Student: How does a binder grip a helical surface where greasy side chains lie among charged and polar ones, which are costly to strip of water? The target is a PRD domain-containing protein from Bacillaceae.

Target sequence: MKYENLLNQYKSLWQNRQLITDENTPEQVLKMTIQRELLDENAHPRVRKSLYEKFYQAIKRINESTLVAEDKEELISIHIFLMEQLRK

Starting nanobody: QVQLVESGGGLVQPGGSLRLSCAASGSSLSDLNVGWYRQAPGEQRESVASMEHHGRTRYADSVKGRFTISRDNAKNTVALQMNSLKPEDTAVYYCHAFAVINRRGSLYWGQGTQVTVSS

Predicted starting complex, target first:
């Protein structure tokens, strides 16, 4: 139950990304922002990368970061869940 | 669309127990991350307990050992067993779920159920 901290750690790795600020909780902000990144929604539709490419890039960035192991695990778990839902 | 309806709130004395239930329609809870938030008057909504679709659970430090989240996939419900209740547990409790429909993820909320712990 540390979504505020987890959101701060996410922001440290995705600097210059605009958060989805219309949501009221850190959990909502974090999950919606990750979803936007995985779908590459900030890019023009013609040049969007695939869900799988974005997922690989995200997992690699988290794994290679200096975050503590618990925070890496939590962020990766959220990405896996979202990947599973979005690939359906 | 996912609809969530909470029940089981009420007035209870300190040290007592309540069991909240959340019934879902529009999606199977077995595929979702689900959980409970609460909001006391004048406070921001805070996470209390959550369960990932694979069954991993998490709890706020303030409720660990006293609250238990569980899911009944056959009934499409999620429950929060609240034991050893304290006055500071007084709040409106909200069921929530994150669901992806047509490749769009959304967080869904119930209407809330009031829990009051008072002597």
């Amino acid at each position: 139950m540390k979504y505020e901290n987890l959101l701060n750690q996410y922001k440290s790795l995705w600097q210059n990304r605009q958060l989805i600020t219309d949501e009221n909780t850190p959990e909502q902000v974090l999950k919606m922002t990750i979803q936007r990144e995985l779908l590459d929604e900030n890019a023009h539709p013609r040049v969007r990368k695939s869900l799988y490419e974005k997922f690989y890039q995200a997992i690699k960035r988290i794994n290679e970061s200096t975050l503590v192991a618990e925070d890496k695990e939590e962020l990766i778990s959220i990405h896996i869940f979202l990947m599973e839902q979005l690939r359906k | 669309q996912v609809q969530l309806v909470e029940s089981g709130g009420g007035l209870v004395q300190p040290g007592g127990s309540l069991r909240l239930s959340c019934a879902a329609s529009g999606s199977s809870l077995s595929d979702l991350n689900v959980g409970w938030y609460r909001q006391a008057p004048g406070e921001q909504r805070e996470s209390v307990a959550s369960m990932e679709h694979h069954g991993r659970t998490r709890y706020a430090d303030s409720v660990k050992g006293r609250f238990t989240i569980s899911r009944d996939n056959a009934k499409n419900t999620v429950a929060l067993q609240m034991n050893s209740l304290k006055p500071e547990d007084t709040a409106v409790y909200y069921c929530h779920a994150f669901a992806v429909i047509n490749r769009r993820g959304s967080l869904y909320w119930g209407q809330g159920t009031q829990v009051t712990v008072s002597s």

Tutor: Substitutions probe that, each step starting from the best design so far, the template. All structures and effects on binding here are computed, not measured. Numbering runs sequentially along each chain, without an antibody scheme.

Student: Is S28I in CDR1 with R104K in CDR3 a gain or a loss for binding?

Tutor: Seemingly neither, by prediction. One adds grease and the other keeps a positive charge, but neither starting design nor variant has a reliable placement on the target. The template stays.

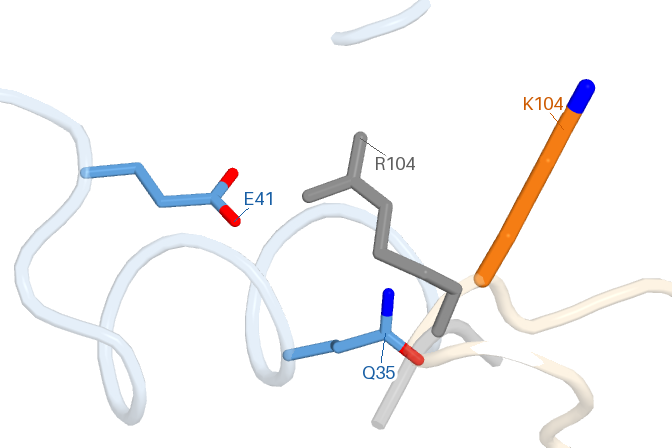
R104K with target Gln35 and Glu41; close-ups show the old side chain gray, the new one orange and target residues blue. Throughout, dashed lines are the polar contacts of just the one model drawn; the text goes by what most predictions agree on, which may be fewer bonds.

Student: Would R58G in CDR2 with R103F in CDR3 outcompete the template?

Tutor: No, it is predicted to lose. The binder gives up two positive charges, but its placement remains uncertain, so contacts cannot say why.

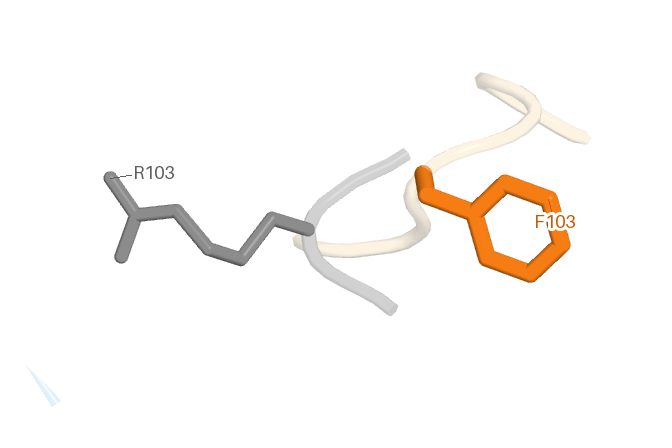
R103F, with the old binder laid onto the new pose and no target residue close enough to draw.

Student: In which direction do G105S and S106Y, both in CDR3, push binding?

Tutor: Downward, in the model. They add bulk and remove a flexible glycine, but without a trustworthy pose neither can be singled out.

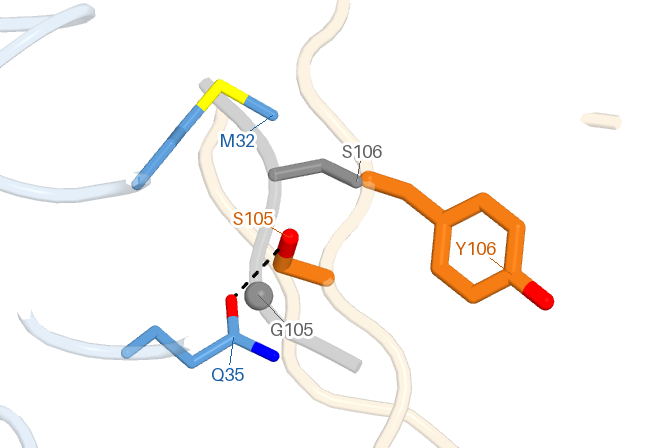
G105S and S106Y with target Met32 and Gln35.

Student: How would you label Y59F in CDR2 with S106P in CDR3: gain, loss or neutral?

Tutor: A predicted loss. Both remove a hydroxyl, and proline restricts the backbone. The docking is still unresolved, leaving the cause open.

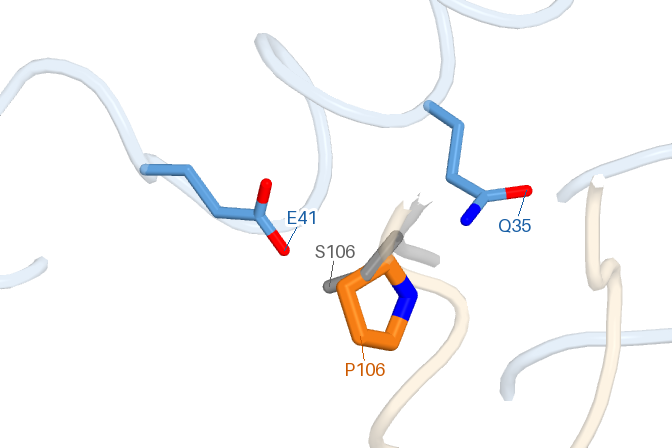
S106P with target Gln35 and Glu41, the old binder laid onto the new pose.

Student: Does S50Y in CDR2 with R103N in CDR3 weaken binding?

Tutor: Yes, it is expected to. A ring arrives and a charge leaves, again with no dependable contacts to interpret. The starting design remains the template.

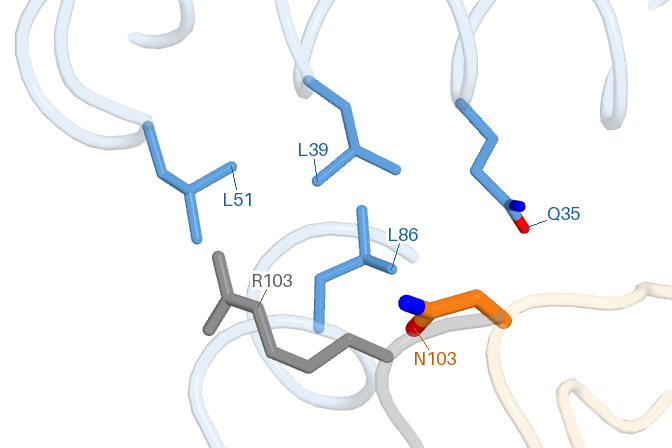
R103N with target Gln35, Leu39, Leu51 and Leu86.

Student: Is N33E, in CDR1, a gain or a loss?

Tutor: A wash in the prediction, though a definite pose now appears. Binder Glu33 forms a salt bridge with target Lys31 and rests against Phe81, but also lies near the target's Glu27. Repulsion may offset attraction. The template is unchanged.

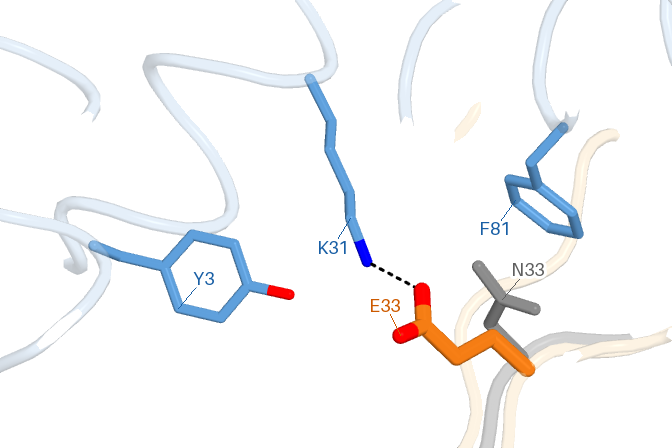
N33E with target Tyr3, Lys31 and Phe81.

Student: Would L107M, in CDR3, outcompete the template?

Tutor: Yes, it is predicted to. With leucine the binder has no settled position; now its Met107 lies against target Glu27 and Gln28. An unbranched, flexible chain may fit their carbon stems better. L107M enters the template.

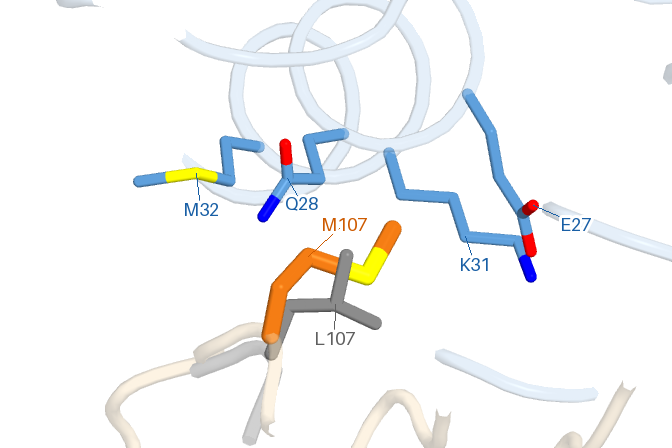
L107M with target Glu27, Gln28, Lys31 and Met32.

Student: Which way does V100F, in CDR3, push binding?

Tutor: Sharply upward, as computed. Binder Val100 touches only target Gln85, whereas phenylalanine also reaches Phe81, Leu82 and Leu86, probably covering a hydrophobic patch that valine is too short for.

Elsewhere, the binder's Asp31 backbone gains a hydrogen bond to target Gln85, its Arg103 gains one to the target's Lys88 backbone, and its Arg104 meets target Leu39. Hydrogen bonds disappear between binder Glu52 and target Ser77, and from binder His53 and His54 to target Glu84. V100F is carried forward.

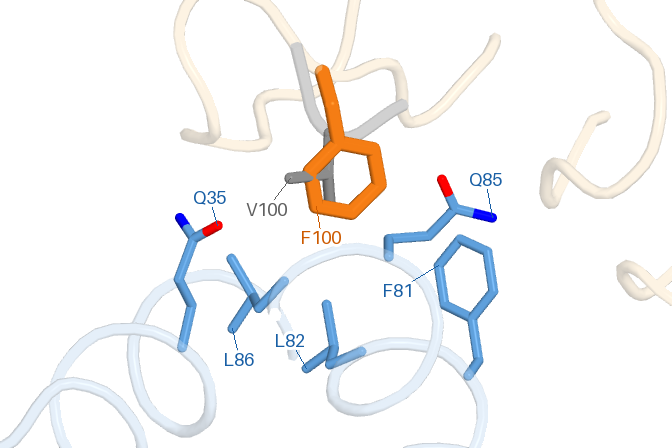
V100F with target Phe81, Leu82, Gln85 and Leu86.

Student: Gain, loss or neutral for F100Y at that position?

Tutor: A large predicted loss. Phenylalanine nestles against target Phe81, Leu82, Gln85 and Leu86, but with tyrosine the pose becomes unreliable. The only addition is a hydroxyl, which may lack room or a hydrogen-bonding partner there.

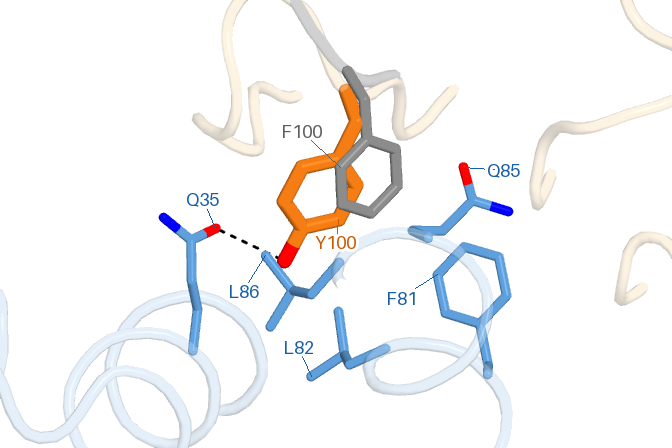
F100Y with target Phe81, Leu82, Gln85 and Leu86.

Student: Does G105R, in CDR3, weaken binding?

Tutor: Yes, severely, in the model. Binder Gly105 hydrogen-bonds through its backbone to target Gln35, and arginine leaves no credible pose. So close an approach probably allows little space for a long side chain.

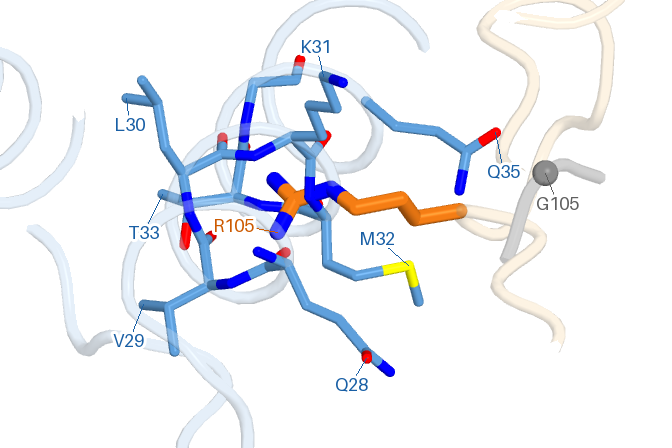
G105R laid onto the earlier design's pose, with target residues from Gln28 to Gln35.

Student: Is R56H in CDR2 with F98L in CDR3 a gain or a loss?

Tutor: A heavy loss, by prediction. In the template, binder Arg56 forms salt bridges with target Glu73 and Glu74, while binder Phe98 contacts target Lys31, Met32, Phe81 and Leu82. The variant cannot be placed reliably. Histidine is shorter and mostly uncharged, and leucine covers less surface, so either or both could be responsible.

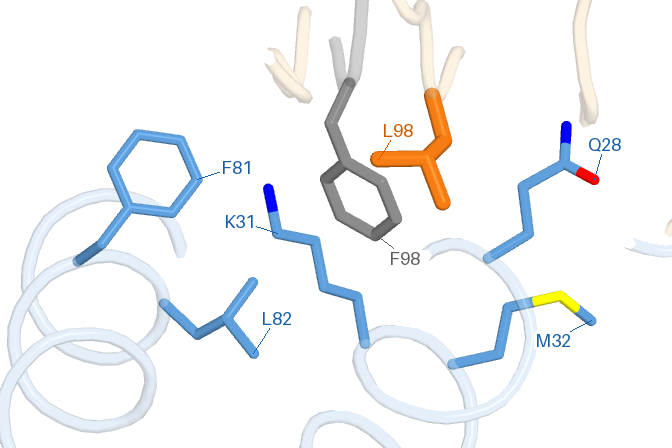
F98L with target Lys31, Met32, Phe81 and Leu82.

Student: Would F100D, in CDR3, outcompete the template?

Tutor: No, it is expected to lose badly. The ring's packing against target Phe81, Leu82, Gln85 and Leu86 gives way to an uncertain pose. Burying a carboxylate there would likely be costly. With the valine and tyrosine results, this suggests a need for something both large and nonpolar.

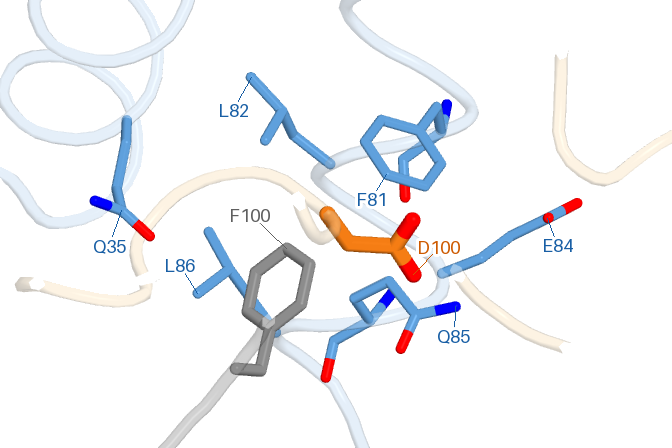
F100D laid onto the earlier design's pose, with target Phe81, Leu82, Gln85 and Leu86.

Student: In which direction do N33E in CDR1 and H53Y in CDR2 push binding?

Tutor: Upward, as modelled. Binder Asn33 already touches target Phe81; glutamate keeps that contact and adds packing and a salt bridge with target Lys31. Binder Tyr53 lies on Phe81 as histidine does, perhaps with a broader face. Binder Arg58 and Arg104 lose their packing on target Lys2 and Leu39, respectively. Both substitutions join the template.

Student: Which deserves the credit?

Tutor: That is unresolved. N33E alone looks neutral, but on a different template, and H53Y has no step to itself.

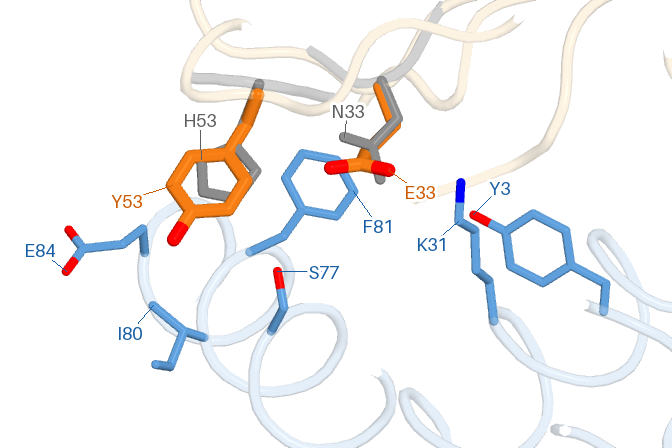
N33E and H53Y with target Lys31, Ser77, Ile80 and Phe81.

Student: What label does Y53V, in CDR2, get?

Tutor: Loss is the prediction. Tyrosine reaches target Phe81, while valine makes no lasting contact, presumably being too short. A new salt bridge between binder Asp31 and target Lys88 does not make up the difference. The tyrosine stays.

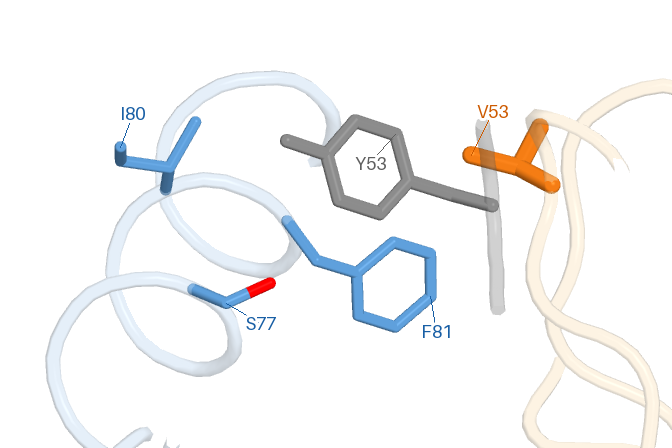
Y53V with target Ser77, Ile80 and Phe81.

Student: Does F98W, in CDR3, weaken binding?

Tutor: Yes, according to the model. Tryptophan touches the same target residues as phenylalanine, Lys31, Met32, Phe81 and Leu82, and binder Trp109 even gains contact with target Gln28. The contacts do not explain the loss; the larger ring may simply fit less well.

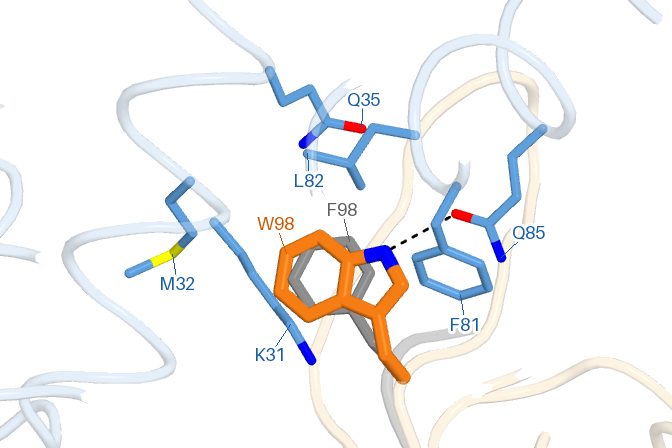
F98W with target Lys31, Met32, Phe81 and Leu82.

Student: Is Y59W, in CDR2, a gain or a loss?

Tutor: Neither, as far as the prediction goes. Binder Tyr59 only grazes target Met1, and tryptophan holds no steady contact, though binder Arg58 regains packing on target Lys2. The position seems peripheral, and the template stays.

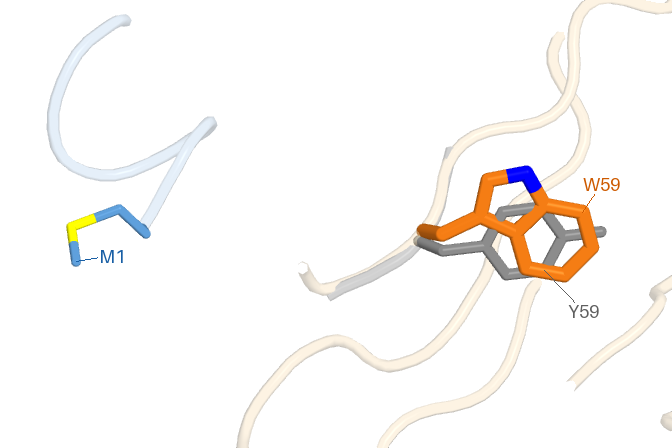
Y59W with target Met1.

Student: Which design comes out best overall?

Tutor: The one carrying N33E, H53Y, V100F and L107M. It is predicted to bind far better than the start, in a confidently modelled pose.

Its sequence: QVQLVESGGGLVQPGGSLRLSCAASGSSLSDLEVGWYRQAPGEQRESVASMEYHGRTRYADSVKGRFTISRDNAKNTVALQMNSLKPEDTAVYYCHAFAFINRRGSMYWGQGTQVTVSS

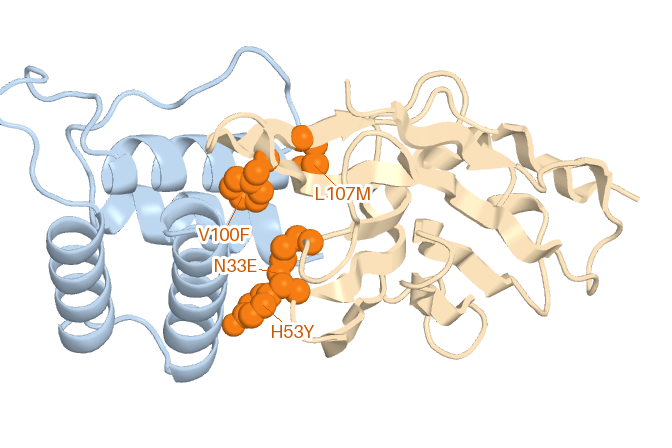
The final complex, target pale blue and binder pale orange, with side chains that differ from the start as orange spheres.

Student: So what does this target want from a binder?

Tutor: The predictions favor aromatic cover around target Phe81 and Leu82: phenylalanine at binder positions 98 and 100, with tyrosine at 53 alongside. They also favor methionine at 107 against target Glu27 and Gln28, and glycine at 105, where the backbone meets target Gln35.

Around that core, the best design pairs opposite charges: binder Glu33 with target Lys31, and binder Arg56, Arg58 and Arg104 with target Glu73, Glu74 and Glu41, respectively. Their separate contributions are less certain.

The predictions argue against a hydroxyl, a negative charge or a small side chain at 100, tryptophan at 98, valine at 53, arginine at 105, and shrinking 56 and 98 together. At the core, fit seems to matter more than sheer size.